# Nanobody mutations against a Desulfurococcus mucosus protein

The target is the dinitrogenase iron-molybdenum cofactor biosynthesis domain-containing protein from Desulfurococcus mucosus.

Target sequence: MKYVLITVRDDEVSSFEAAEKLLVYDVEEGRPVKSLGRPVTPDLLEDVVEEYDAWVLFTRGITRENREPVEEAGIKIVETRAGSVVDVVKEFFTW

Starting nanobody, numbered sequentially along its chain: QVQLQESGGGSVQAGGSLKLSCAASGRTSSIPVMGWFRQAPGQDREFVATINVGGGTNYADSVKGRFTISRDNAKNTGYLQMNSLKPEDTAVYYCAAKQFNVSRGFRIDYYWGQGTQVTVSS

The predicted pose of the binder on its target:
Amino acid sequence: MKYVLITVRDDEVSSFEAAEKLLVYDVEEGRPVKSLGRPVTPDLLEDVVEEYDAWVLFTRGITRENREPVEEAGIKIVETRAGSVVDVVKEFFTW
Amino acid sequence: QVQLQESGGGSVQAGGSLKLSCAASGRTSSIPVMGWFRQAPGQDREFVATINVGGGTNYADSVKGRFTISRDNAKNTGYLQMNSLKPEDTAVYYCAAKQFNVSRGFRIDYYWGQGTQVTVSS
């Protein structure tokens, strides 16, 4: 697993529905490699899974209506209370 | 499933050096965190060092400046270079890995090697 997905708004981790951007984060290099600023939808995630082989999404939350299409795209949803991308890294990519 | 196998342990004189290796096998796609812990007789297991898949490191204060953790992601192998060894570094050294498990929802699994002995004589 080289890439993970993070939904963000105002440079903070957001819910799926409130997101302004989708970050594609390179866990090997410890940096974002893509920031998609169009509305974040399940279809956008399908495109990103195909391009990056990224199948883990960190988000503050997601509605039932959006969860099923996202999971059907082969994405595992991790709901987190992390405030920033750095906090996601600390929680999941440090000991 | 991840299996961890340590190597490179042994006996050295104080001031000497050793390099430990930890080979990961099984389901080893990009392990998020690898680490080293140690346990001396009659002591609790203590943290030594960790390295994440992006190269970020963390060290116990007792080893900073003397020990260096590294990893080769292509080989799924971690390393601990131990310099300026002291008798108090004598312990069994355990390799550890933090891995994501997605087979029944999202879970973080921790794996441990069986340990390798390091003995530092005065």

All structures and binding outcomes here are computed predictions, not measurements.

1. T50M+K98Y changes CDR2 and CDR3 of the starting nanobody, which has no reliable pose from which to read contacts. Which binds more strongly, the variant or the start? The start is predicted to, so it remains the working design. The variant cannot be placed reliably either, leaving the loss unexplained.

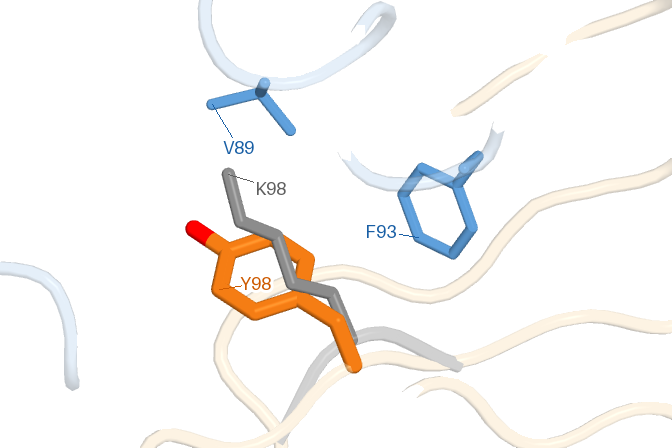
K98Y near target Val89 and Phe93, with the old side chain in gray, the new one in orange and target residues in blue. These views use one predicted model apiece and draw its polar contacts as dashes; the text follows the consensus of the predictions, so the two can differ.

2. N52S+Y110D shortens a polar CDR2 residue and replaces a CDR3 ring with an acid, both at positions with unknown contacts. Is the variant better, worse or tied? Worse, by prediction, and it is dropped. There is still no dependable pose to show why.

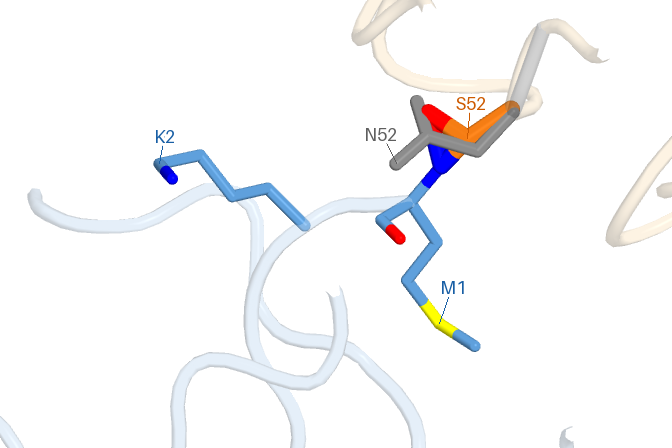
N52S near target Met1 and Lys2.

3. N58E+F106Y adds a charge in CDR2 and a hydroxyl in CDR3, again with no known contacts to start from. Does it weaken the interaction? No, the predicted interaction tightens, and this becomes the working design. A pose emerges in which binder Tyr106 lies against target Val78 and Phe92 and hydrogen-bonds to target Glu91. Binder Glu58 makes no consistent contact. Tyrosine plausibly suits a greasy patch with an acidic edge, though neither mutation is tested alone.

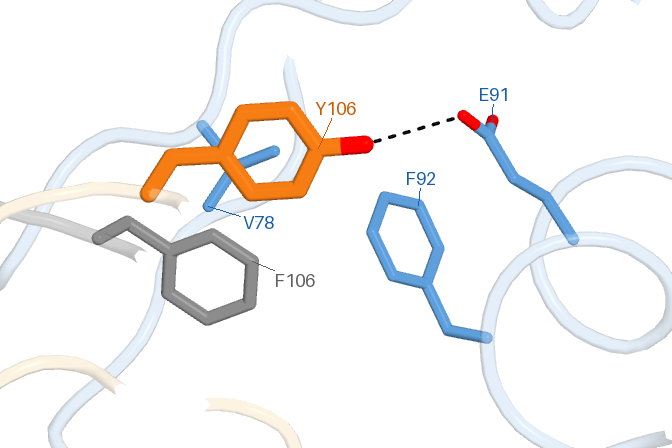
F106Y with target Val78, Glu91 and Phe92.

4. Y106W enlarges the CDR3 ring that touches target Val78, Phe92 and Glu91. Could it cost the binder some grip? Yes, the modelled grip loosens, and the binder keeps Tyr106. The variant has no trustworthy pose. Tryptophan is bulkier and lacks the hydroxyl, so it may match this patch less well.

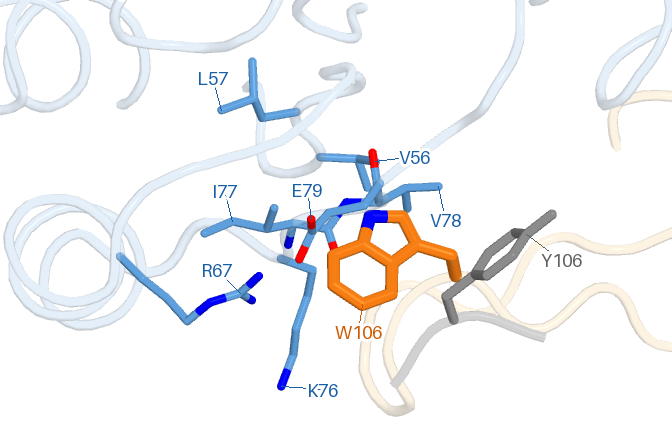
Y106W near target Val56, Lys76, Val78 and Glu79.

5. G54H+Y106L replaces that same tyrosine along with CDR2 Gly54, whose backbone hydrogen-bonds to the backbone of target Val27 and Glu28. Will the binder engage more strongly? No, it is predicted to engage far less strongly, and the pair is discarded. The pose becomes uncertain. Histidine may crowd a close backbone approach, while leucine offers neither ring nor hydroxyl; either could be responsible.

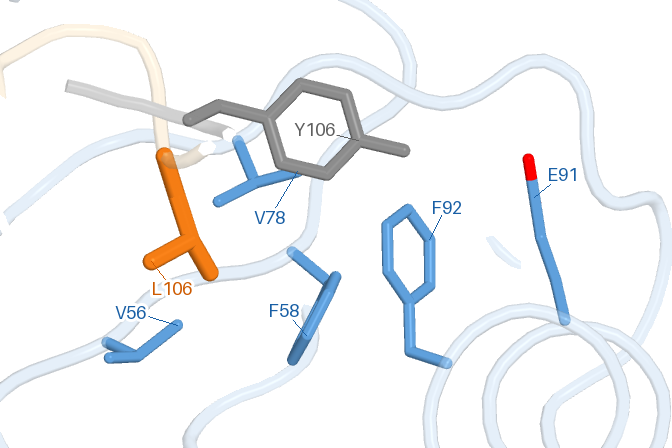
Y106L with target Val78, Glu91 and Phe92.

6. F100I+V102F moves a ring along CDR3. Binder Phe100 touches target Val56, Val78 and Phe92, while binder Val102 touches only Lys76. Which binds more strongly, the variant or the working design? The variant appears far stronger in the prediction and takes over. Binder Ile100 retains the Phe92 contact, and binder Phe102 spreads across target Trp55, Val56, Lys76 and Val78. The pair probably covers the target's strands more fully, but the credit cannot be divided.

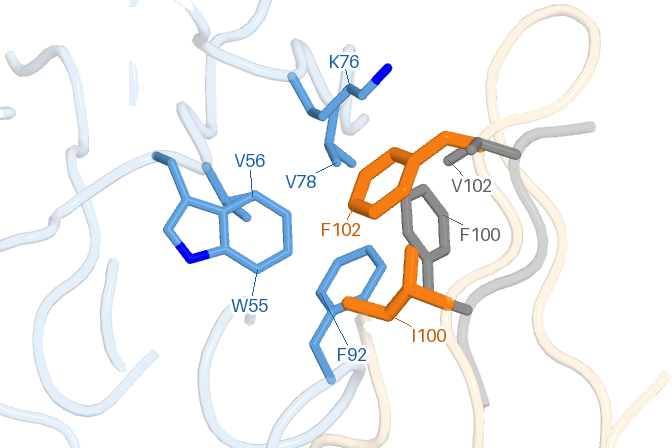
F100I+V102F with target Trp55, Val56, Lys76, Val78 and Phe92.

7. G54H+Y110V alters binder Gly54, which now grazes target Lys2, Val27 and Glu28, and CDR3 Tyr110, which rests on target Trp95. Better, worse or a tie? Far worse, as computed, so the working design stands. No reliable pose remains. Crowding at binder position 54 and the loss of a ring beside the target's tryptophan are both possible causes.

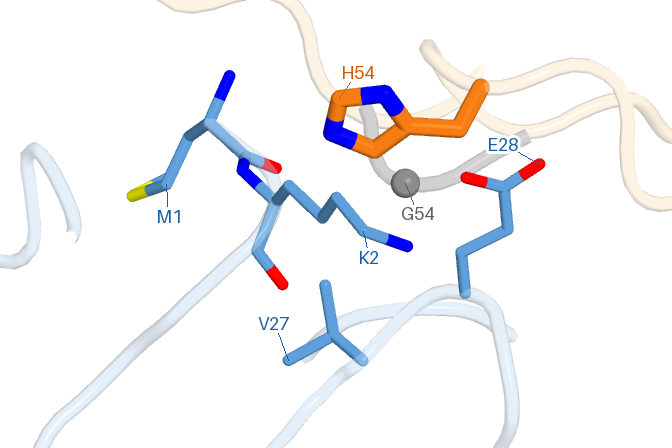
G54H with target Met1, Lys2, Val27 and Glu28.

8. P32I+V33T changes CDR1, where Pro32 touches target Met1, Phe92 and Phe93, and Val33 touches target Phe93, Thr94 and Trp95. Does it weaken the interaction? Yes, the predicted interaction weakens, and neither mutation is kept. Binder Ile32 holds both phenylalanines, while binder Thr33 bonds to the Phe92 backbone and packs only on Trp95. New contacts include a bond from binder Asn52 to the target's Val27 backbone, but binder Val53 leaves Phe93 and binder Trp112 leaves Trp95. The lost nonpolar packing may outweigh the gains.

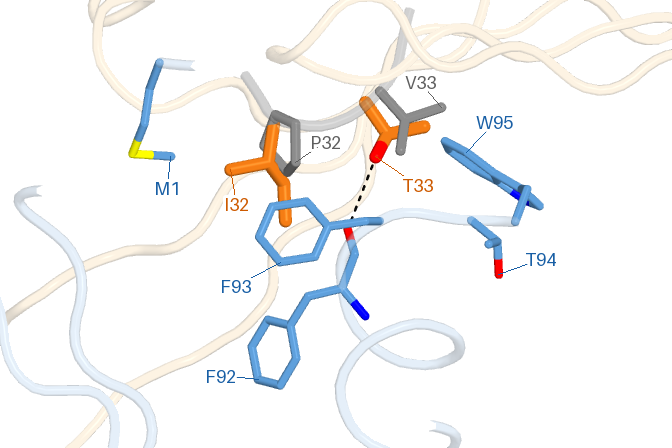
P32I+V33T with target Met1, Phe92, Phe93, Thr94 and Trp95.

9. I100E+F102L puts an acid where binder Ile100 meets target Phe92 and removes the ring covering target Trp55, Val56, Lys76 and Val78. Could the binder lose some grip? Yes, the modelled grip loosens greatly, and the variant is set aside. The pose shifts: binder Glu100 hydrogen-bonds to target Thr80 and the Arg81 backbone, binder Leu102 moves to Arg81, and CDR1 loses contacts with target Phe93 and Thr94. The new polar bonds seem a poor substitute for the earlier hydrophobic fit.

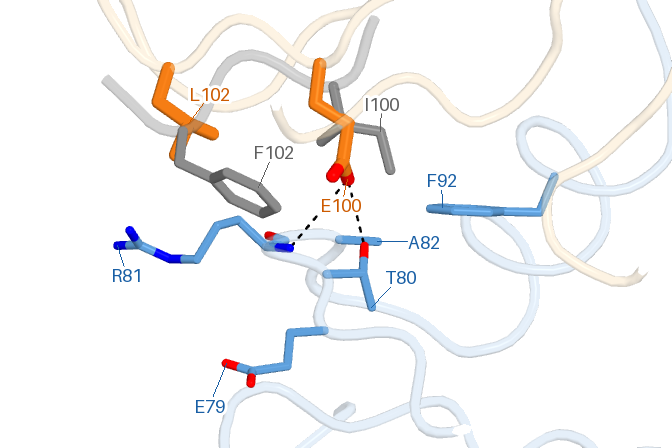
I100E+F102L with target Thr80, Arg81 and Phe92.

10. P32T replaces the CDR1 proline lying against target Met1, Phe92 and Phe93. Will the binder engage more strongly? Yes, far more strongly by prediction, making this the working design. Binder Thr32 still packs on Phe93 and now hydrogen-bonds to the Phe92 backbone, while binder Asn52 gains a bond to the target's Val27 backbone. Threonine likely suits the end of this target helix because it offers a hydroxyl for the backbone and a methyl for packing.

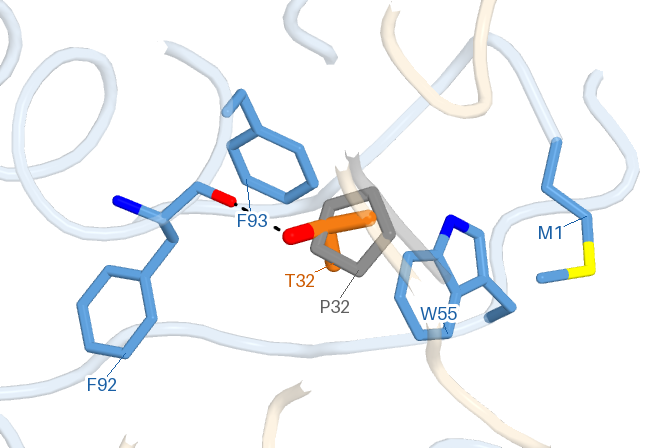
P32T with target Met1, Trp55, Phe92 and Phe93.

11. G54L adds a branched side chain where CDR2 brushes target Met1, Lys2, Val27 and Glu28. Which is the stronger binder, this variant or the working design? The working design, by a wide predicted margin, and it stays. Binder Leu54 reaches target Val27 and Val89, but binder Asn52 loses its bond to Val27 and binder Val53 leaves target Met1. A side chain here appears to disturb its neighbors.

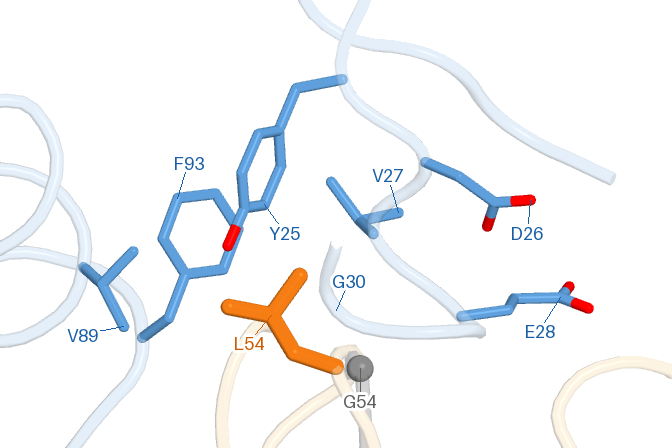
G54L with target Val27, Glu28, Val89 and Phe93.

12. G54E places an acid at the same lightly touching CDR2 position. Is it better, worse or even? Far worse in the prediction, so glycine remains. Binder Glu54 sits against target Glu28. Despite some added packing elsewhere, binder Asn52 loses its bonds to the backbone of target Val27 and Phe93, and binder Val53 again leaves Met1. Like charges may repel, but leucine's similar result suggests that the loop needs glycine's small size or flexibility.

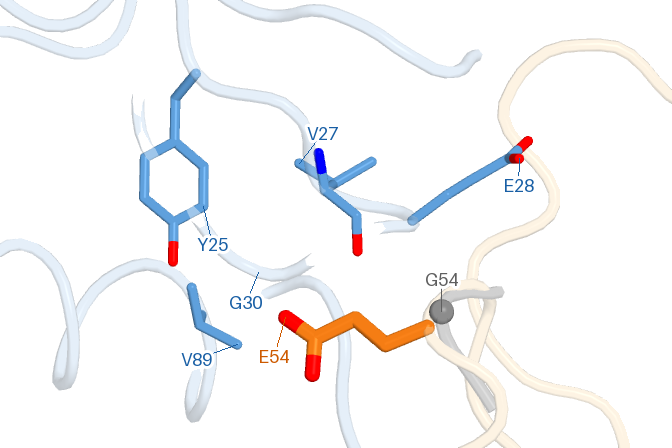
G54E with target Val27, Glu28 and Val89.

13. V53R+G56R brings two positive charges into CDR2, where Val53 touches target Met1 and Phe93 and Gly56 skims target Val27 and Glu28. Does it weaken the interaction? Yes, the computed interaction is much weaker, and both mutations are dropped. Binder Arg53 keeps only Met1, and binder Arg56 finds no lasting partner, even with target Glu28 nearby. The pair seems to give up hydrophobic contact without earning a salt bridge.

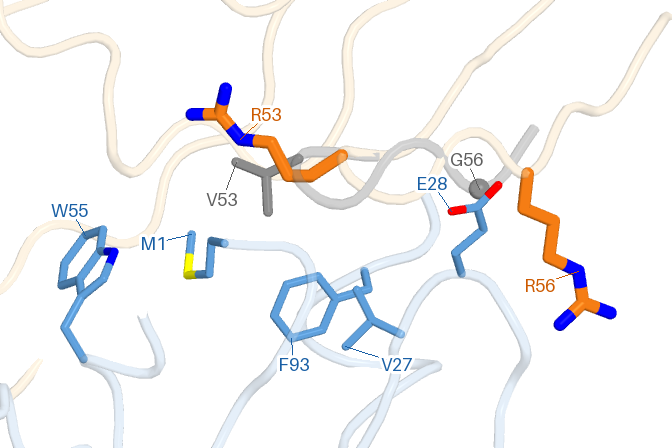
V53R+G56R with target Met1, Val27, Glu28 and Phe93.

14. A96M lengthens a small residue at the base of CDR3 that touches target Trp95. Could it cost some grip? Yes, the predicted grip loosens, and alanine stays. Binder Met96 still touches Trp95, but binder Val33 and Lys98 no longer do. The longer side chain probably intrudes on the pocket that holds the target's tryptophan.

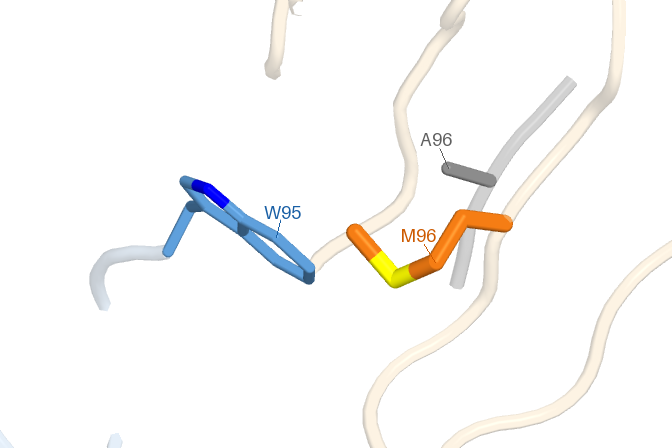
A96M with target Trp95.

15. V33L+Y110M alters binder Val33, which touches target Phe93, Thr94 and Trp95, and binder Tyr110, another partner of Trp95. Will the binder engage more strongly? No, less strongly according to the prediction, so the working design is unchanged. Binder Leu33 loses Phe93, binder Met110 only grazes Trp95, and binder Thr50 loses Trp95, although binder Asn52 gains packing on Phe93. Shape seems to matter here as well as hydrophobicity.

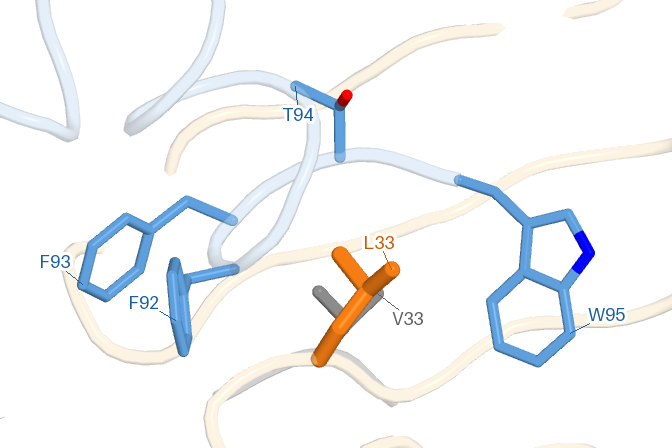
V33L with target Phe92, Phe93, Thr94 and Trp95.

16. G54A+Y106T adds a methyl where CDR2 skims the target's Val27 loop and shrinks binder Tyr106, the partner of target Val78, Glu91 and Phe92. Which ranks higher, the variant or the working design? The working design is predicted to bind far more strongly and is retained. Binder Ala54 touches target Val27 and Glu28, yet binder Asn52 again loses its bond to Val27. Binder Thr106 reaches only Val78, probably being too short to span the patch. Both changes may contribute.

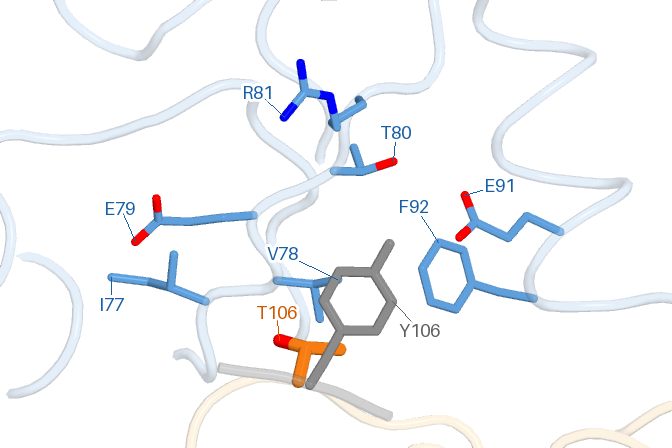
Y106T with target Val78, Glu91 and Phe92.

17. K98V+F102L changes two CDR3 residues. Lys98 hydrogen-bonds to the backbone of target Glu91 and Thr94 and lies along Trp95, while Phe102 covers target Val56, Lys76 and Val78. Better, worse or a tie? Far worse, as modelled, and the pair is not adopted. The variant has no dependable pose. Valine cannot make lysine's side-chain bonds and leucine lacks the broad ring, so either loss could matter.

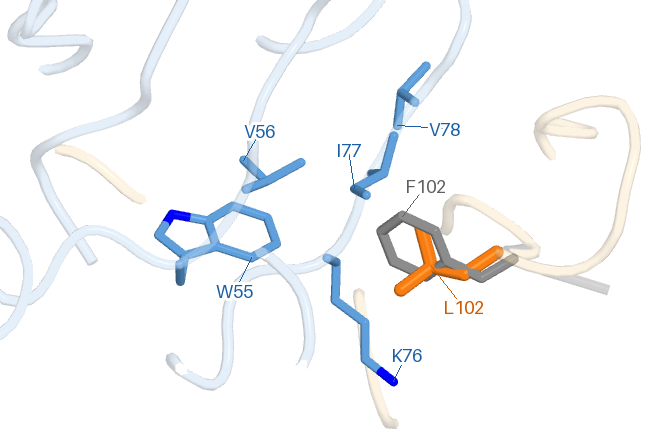
F102L near target Trp55, Val56, Lys76 and Val78.

18. G54D+A97P replaces binder Gly54, in light contact with target Met1, Lys2, Val27 and Glu28, and CDR3 Ala97, which just reaches target Trp95. Does it weaken the interaction? Yes, the predicted interaction weakens greatly, and the working design stands. Without a reliable pose, the contacts give no explanation. Aspartate may disturb CDR2 as other side chains seem to, and proline may distort the base of CDR3.

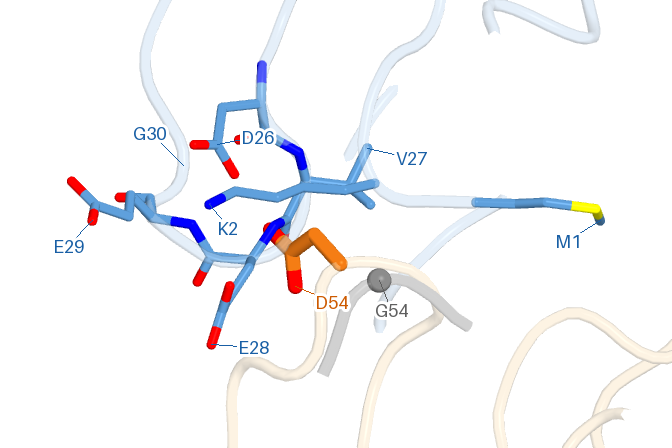
G54D near target Asp26, Val27, Glu28 and Glu29.

The best design overall comes from step 10 and carries P32T+N58E+F100I+V102F+F106Y. It has a confidently modelled interface and is predicted to bind far better than the start.

Final sequence: QVQLQESGGGSVQAGGSLKLSCAASGRTSSITVMGWFRQAPGQDREFVATINVGGGTEYADSVKGRFTISRDNAKNTGYLQMNSLKPEDTAVYYCAAKQINFSRGYRIDYYWGQGTQVTVSS

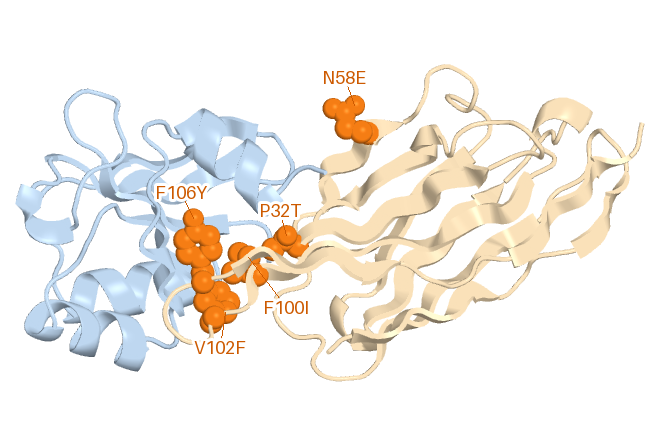
The final complex, with the target in pale blue, the binder in pale orange and side chains that differ from the start as orange spheres.

The predictions favor a close fit around the target's C-terminal residues. Target Trp95 is surrounded by binder Val33, Phe37, Thr50, Ala96, Lys98, Tyr110 and Trp112, with a small side chain preferred at 96. Target Phe92 and Phe93 take compact nonpolar partners in binder Val33, Val53, Ile100 and Ile108. On the target's strands, the favored design places a phenylalanine at binder position 102 over Val56, Lys76 and Val78, and a tyrosine at 106 that also reaches Phe92 and Glu91.

The favored polar residues mostly bond to the target's backbone: binder Thr32 to Phe92, Asn52 to Val27 and Phe93, and Lys98 to Glu91 and Thr94. The predictions argue against every side chain tried in place of binder Gly54, extra bulk at 96 and tryptophan at 106. Paired mutations also suggest avoiding charges at binder positions 53 and 100 and keeping the rings at 102, 106 and 110.